# Minibinder design against a Burkholderiales GAF domain-containing protein

The starting design was a 64-residue helical minibinder, modeled against a GAF domain-containing protein from Burkholderiales. Its three helices gathered around the target helix running from Asp110 to Gln126. All structures and outcomes here were computed rather than measured, so every effect on binding is a prediction.

Target sequence: MFGQRLFTVLAYDATSSRLGRLHSNRPDINPVGGMKRVTQSRWAEQVLHRGEIFRGSTRDDLQAVFSEYEVLWSIGCESVLNIPVRNAGITLGTLNLLDEAGRYDRADLDLAFVFAQLTVSTMEVQARQMRARDEPGRLEQV

Starting design: MSSQEILEQAFADNDIYKIIDFLFSKGYSKKEARKIFEEFYEELKELGFPLSSEQIEEALEYLK

In silico complex, binder last:
Amino acid sequence: MFGQRLFTVLAYDATSSRLGRLHSNRPDINPVGGMKRVTQSRWAEQVLHRGEIFRGSTRDDLQAVFSEYEVLWSIGCESVLNIPVRNAGITLGTLNLLDEAGRYDRADLDLAFVFAQLTVSTMEVQARQMRARDEPGRLEQV
Amino acid sequence: MSSQEILEQAFADNDIYKIIDFLFSKGYSKKEARKIFEEFYEELKELGFPLSSEQIEEALEYLK
């Protein structure tokens, strides 16, 4: 439906302000791991706190938001759709789709929310196990 | 109301029937909604992050 070169799933624990990567189709560059601290940012406010989709259309949009942008560029990722997964007004995490520039410019955001909503049960199960593990460092939002 | 507020209400309970009602409110037919669920289910499965099989089976049966 949407397409992607990179797909990741992040779990978010709002109580502790921690983010952990549950899934990646490129674990060689996006390691799956335990919960790490979330950096305060405009991205975190938009996606995690307000539950709004972030859409970046270009290499420069990725550079402006993600500290790991060089890694993303190296595998041809130049655009992004960060889709919050929410239940009962609480953000549980994100689905993240990345691909070539402009890929998501005409994505149907209502369908993107439906896509993310279908993962809530799986997210809750997997995030519970991850919350038992703290790791040092910070996660880079994809 | 904003689209996001409408979506939040539709998805608040993780209730598959509220998701279906949301699709109908956007103008999708029963047949179109069924196709959307089938495509999303297969896409999530291929991505390695599958749906609850119980939820998707219930939705597809309802949309038959």

Below, target residues are marked as such, and all others are the binder's. Leu7 and Phe11 in helix 1 lay against target Phe113, while Glu8 formed a salt bridge with target Arg86. Helix 2 placed Ile19 and Phe22 on target Val114 and paired Lys26 with target Asp110. Helix 3 covered target Leu111, Phe115 and Leu118, and the loop beyond it set Phe49 between the target's helix and strands.

## 1. F40I

F40I gave a better predicted binder than the starting design. In helix 3, isoleucine kept the phenylalanine's contacts with target Met1, Val114, Phe115 and Leu118 but gave up target Phe2 and Leu111. Meanwhile, Phe49 reached target Phe7. A smaller hydrophobic side chain may have let the surfaces settle together more comfortably. This design became the current lead, and Ile40 was carried forward.

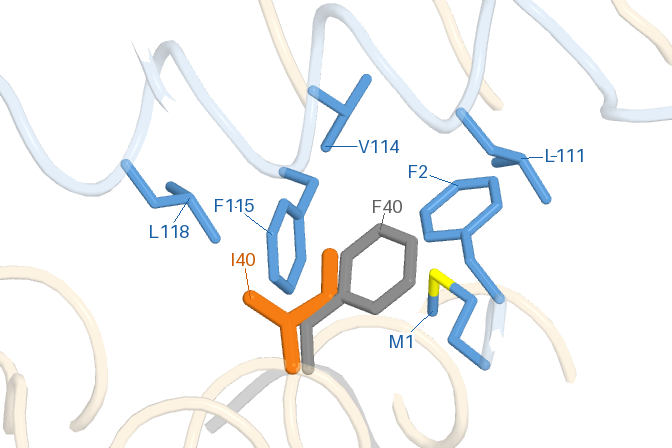
F40I, with the old side chain in gray, the new one in orange, and target residues including Met1, Val114, Phe115 and Leu118 in blue. Each close-up shows one of several predicted models, with close polar atoms joined by dashes; the text counts only contacts that most of the models share.

## 2. K26H+L47I

With K26H+L47I, predicted affinity was lower than the current lead's. His26 in helix 2 replaced the salt bridge to target Asp110 with a hydrogen bond. Ile47 in helix 3 stayed against target Phe7 but lost target Gln4. Either change could have been responsible.

Helix 1 also rearranged its contacts. Ser3 hydrogen-bonded to target Asp110 and Leu7 reached target Val114, while Phe11 left target Phe113 and Val114, and Ala12 lost its backbone hydrogen bond with target Ala88.

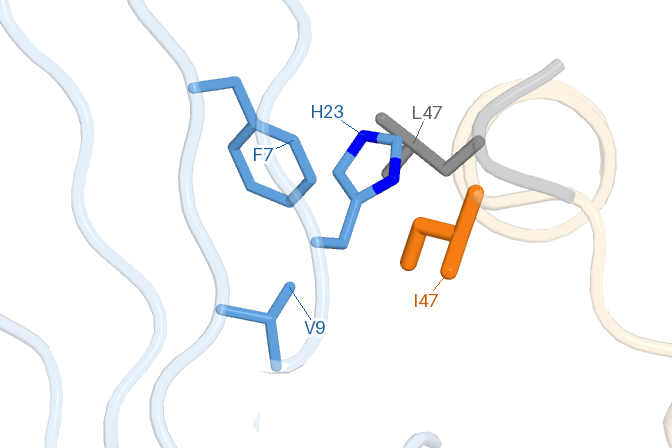
L47I near target Phe7, Val9 and His23, with the old binder overlaid on the new pose.

## 3. N14G

N14G made a far poorer predicted binder than the current lead. Asn14, in the loop after helix 1, had hydrogen-bonded to target Gln117 and touched target Val120. With glycine, the binder could not be placed reliably on the target. Losing the amide and loosening the loop were both plausible causes.

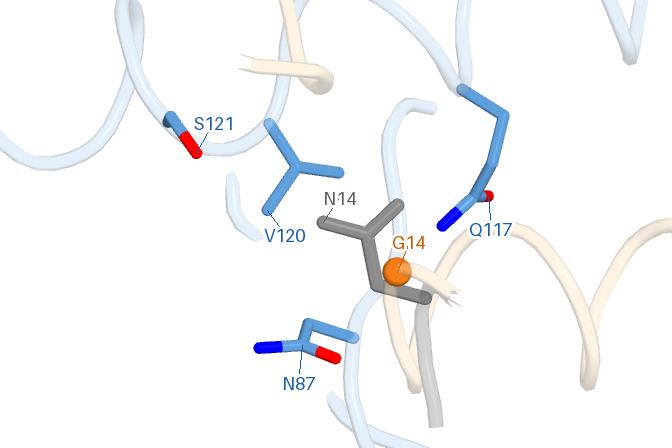
N14G overlaid on the earlier design's pose, near target Asn87, Gln117, Val120 and Ser121.

## 4. L51F

Predicted affinity was much lower with L51F than for the current lead. Leu51, in the loop after helix 3, had rested against target Leu118 and Thr119, and phenylalanine kept only the former. The binder moved on the target, and helix 1 rearranged as in design 2. The rigid ring may have been too bulky here.

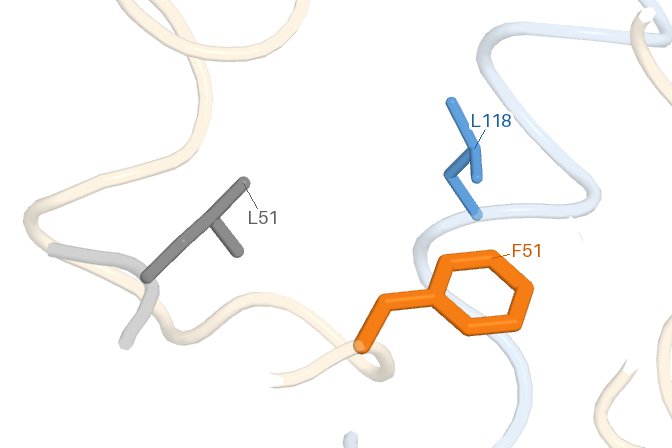
L51F beside target Leu118, with the old binder overlaid on the new pose.

## 5. L44V

The L44V design was a poorer predicted binder than the current lead. Leu44 in helix 3 had spanned target Phe7, Phe115 and Thr119, whereas valine met only target Phe115. Its shorter side chain, branched next to the backbone, probably could not fill this hydrophobic patch.

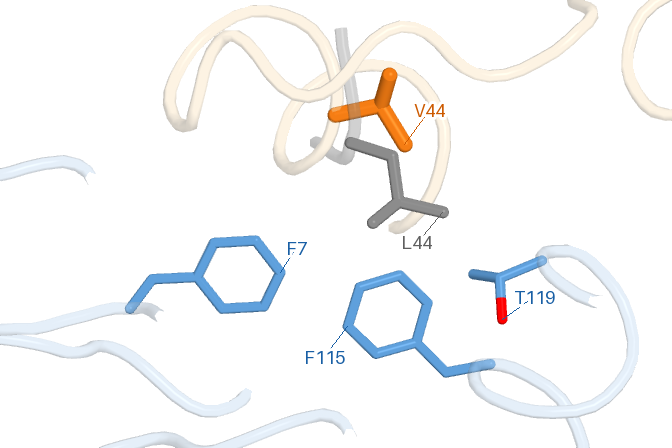
L44V with target Phe7, Phe115 and Thr119.

## 6. L7G

L7G left predicted affinity lower than the current lead's. Leu7 had covered target Phe113, but glycine made no lasting contact with the target, although Leu23 gained one with target Val114. The change removed hydrophobic surface and may also have destabilized helix 1, since glycine is a poor helix former.

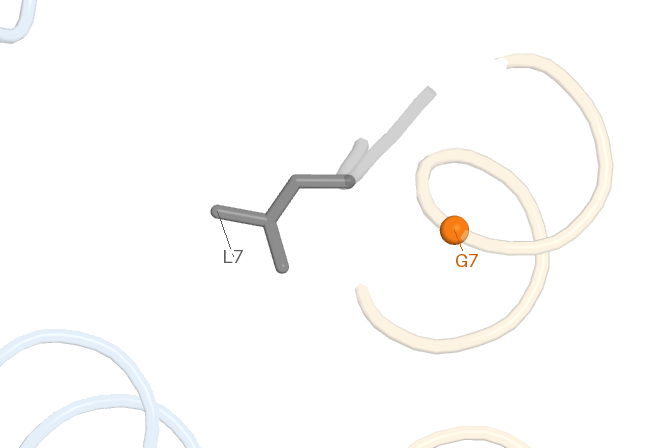
L7G, with the old binder overlaid on the new pose and no target residue close enough to draw.

## 7. L47F

L47F was also a poorer predicted binder than the current lead. Like leucine, phenylalanine touched target Gln4 and Phe7 and kept the backbone hydrogen bond to target His23. The larger ring found no new partner, and helix 1 again rearranged. The local contacts did not explain the decline.

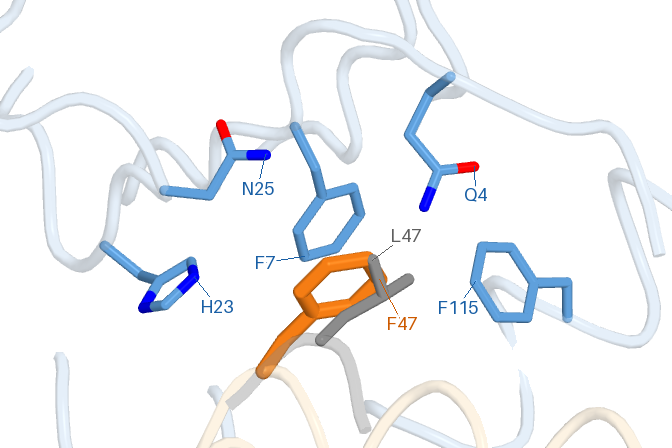
L47F among target Gln4, Phe7, His23, Asn25 and Phe115.

## 8. F49L

F49L brought a much lower predicted affinity than the current lead's. From its loop, Phe49 had reached target Phe7, Val9 and His23 on the strands, and target Thr119, Thr122 and Gln126 on the helix. Leucine retained only target Phe7. Bridging this space appeared to take a broad aromatic ring, with hydrophobicity alone not enough.

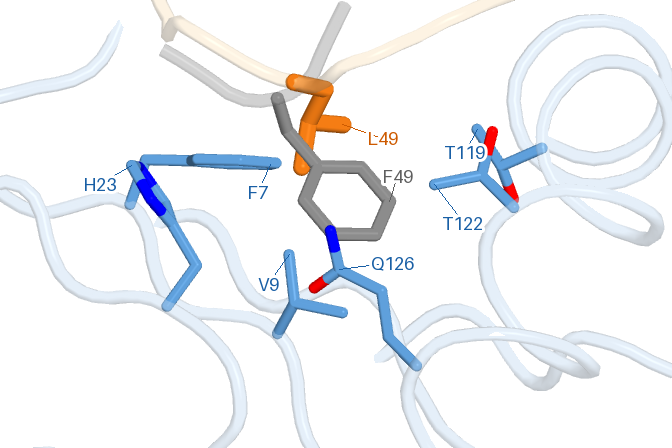
F49L amid target Phe7, Val9, His23, Thr119, Thr122 and Gln126.

## 9. E39L

Compared with the current lead, E39L was a far poorer predicted binder. Both side chains at this helix 3 position only grazed target Met1, yet the binder sat differently and Phe11 moved onto target Leu118. The local contacts offered no explanation, though a hydrophobic residue may have been ill suited to the interface's edge.

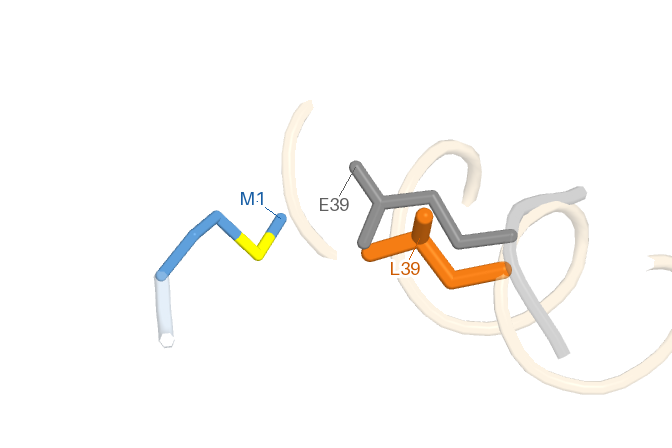
E39L near target Met1, with the old binder overlaid on the new pose.

## 10. L44I

For L44I, predicted affinity was lower than for the current lead. Like valine, isoleucine kept target Phe115 but lost target Phe7 and Thr119. Since isoleucine and leucine are the same size, this pointed to shape: leucine branches farther from the backbone, which probably gave it the necessary reach.

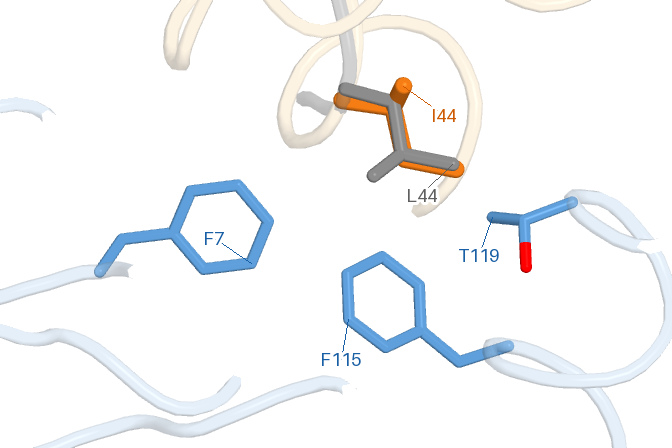
L44I with target Phe7, Phe115 and Thr119.

## 11. I16K+I36L

I16K+I36L produced a poorer predicted binder than the current lead. Ile16 in helix 2 had brushed target Leu118, while lysine had no persistent target partner. In helix 3, Leu36 preserved the contact with target Leu111. Placing a charge near a hydrophobic patch may have been costly, but neither change was tested alone.

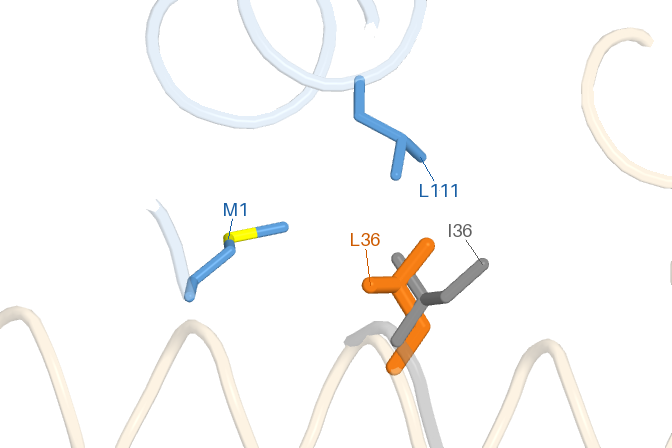
I36L beside target Met1 and Leu111.

## 12. E39D

E39D left predicted affinity about level with the current lead, which stayed in place. Aspartate, like glutamate, made only marginal contact with target Met1, and Phe11 lost target Val114. Together with E39L, this suggested that charge or polarity mattered more here than length.

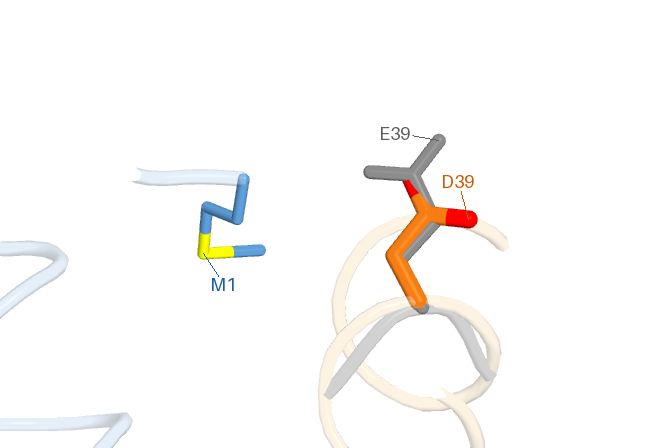
E39D near target Met1.

## 13. P50R

P50R gave a much poorer predicted binder than the current lead. Pro50 had only skimmed target Thr122. Arginine hydrogen-bonded to target Gln117 and touched target Val120, but did so with the binder displaced. Proline's rigidity may have held the loop in shape for neighboring Phe49 and Leu51, a role the new contacts could not replace.

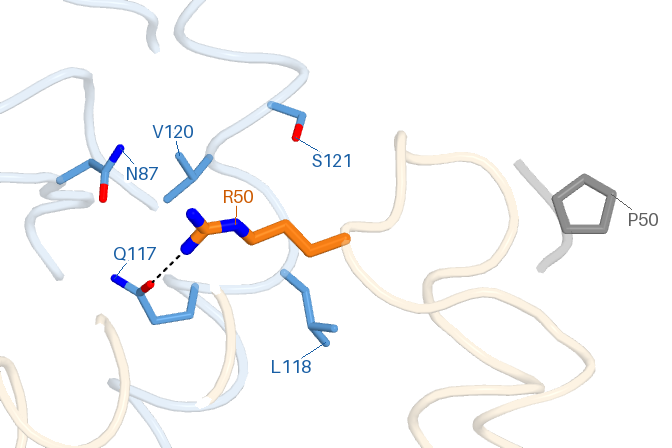
P50R near target Gln117, Leu118 and Val120, with the old binder overlaid on the new pose.

## 14. F37Q+L47Q

With F37Q+L47Q, predicted affinity came out lower than the current lead's. Phe37 in helix 3 had lain against target Leu118, which glutamine hardly reached. Gln47 kept leucine's contacts and added hydrogen bonds to target Gln4 and Asn25. Lost hydrophobic cover may have outweighed those bonds, though the pair could not separate the effects.

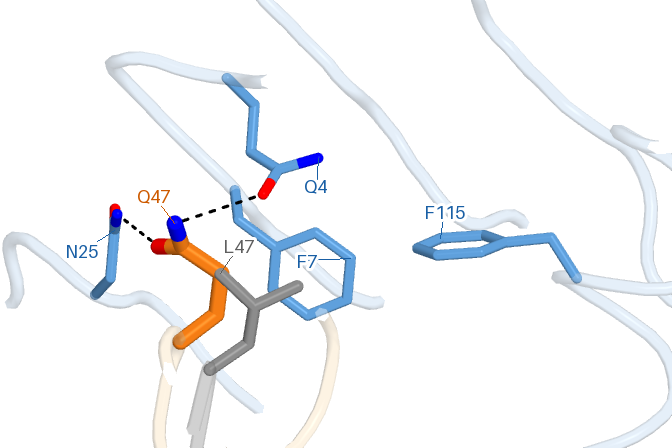
L47Q among target Gln4, Phe7, Asn25 and Phe115.

## 15. F22S

F22S was a far poorer predicted binder than the current lead. Phe22 in helix 2 had covered target Asp110 and Val114, and serine held on to neither. The small polar side chain probably left a gap over the target helix, which a new contact between Leu7 and target Asp110 did not offset.

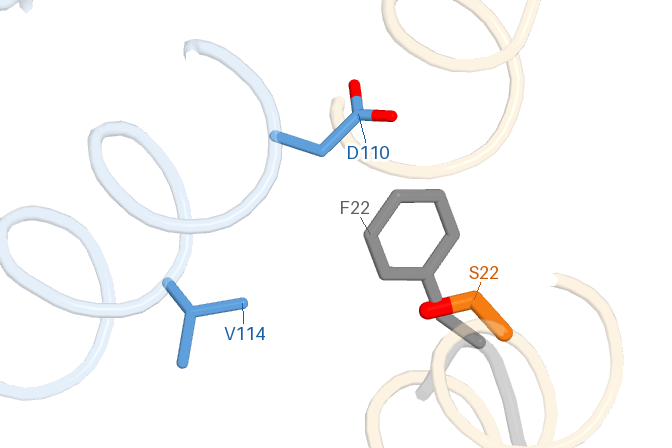
F22S beside target Asp110 and Val114.

## 16. E43F+L47Q

Predicted affinity was higher with E43F+L47Q than for the current lead. Glu43 in helix 3 had touched target Met1 and Phe115 and hydrogen-bonded to the former's backbone. Phenylalanine left target Met1 and lay against target Gln4, Phe7 and Phe115, plausibly extending an aromatic cluster. Gln47 lost target Gln4, kept target Phe7 and added a side-chain hydrogen bond to target His23.

Neither change was isolated, so the credit belonged to the pair. Helix 1 rearranged here as it had in several poorer designs, so that pattern alone did not track the outcome. This design became the current lead, with Ile40, Phe43 and Gln47 carried forward.

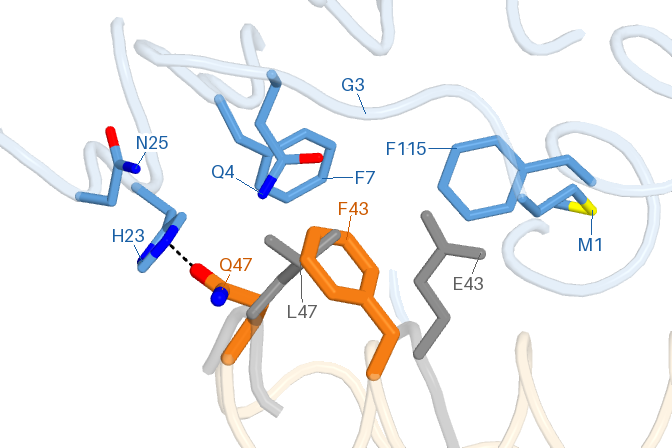
E43F+L47Q among target residues including Gln4, Phe7, His23 and Phe115.

## 17. F11R

F11R made a poorer predicted binder than the current lead, in which Phe11 rested against target Asn87 and Val120. Arginine instead touched target Arg86, Phe113 and Gln117 and made a backbone hydrogen bond with target Ala88. Its positive charge lay close to target Arg86, so repulsion may have compounded the loss of the ring.

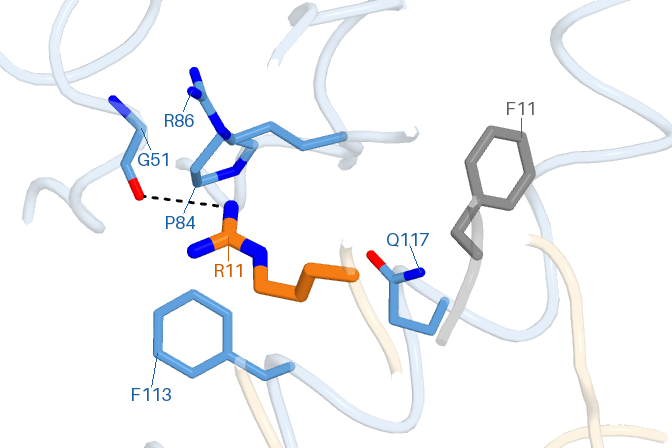
F11R near target Arg86, Phe113 and Gln117, with the old binder overlaid on the new pose.

## The best design and what the target wants

Design 16, carrying F40I+E43F+L47Q, was the best overall. It was a far better predicted binder than the start, with a confidently modeled interface.

Final design: MSSQEILEQAFADNDIYKIIDFLFSKGYSKKEARKIFEEIYEFLKEQGFPLSSEQIEEALEYLK

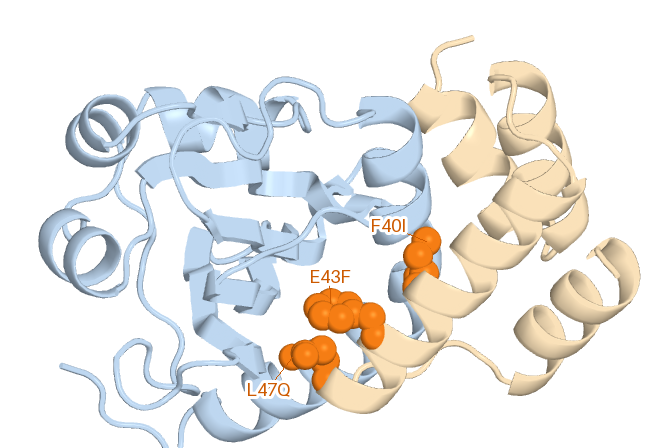
The final complex, with the target in pale blue, the binder in pale orange and the side chains that differ from the start as orange spheres.

The predictions favored hydrophobic cover along the target helix, with shape mattering at each site. Leu7 covered target Phe113, Phe22 covered target Val114, and the compact Ile40 suited target Phe115 and Leu118. Leucine was preferred at binder positions 44 and 51, and an aromatic ring at 49, between the target's helix and strands. Phe43 and Gln47 were favored together, combining aromatic contact at target Phe7 with hydrogen bonding to target His23.

Around this core, the predictions favored keeping Asn14, Pro50 and an acidic residue at position 39. The best model also retained salt bridges from Glu8 to target Arg86 and from Lys26 to target Asp110. The changes to avoid, by these predictions, were glycine at binder position 7 or 14, smaller side chains at 22 or 49, branching next to the backbone at 44, aromatic bulk at 47 or 51, and a positive charge beside target Arg86.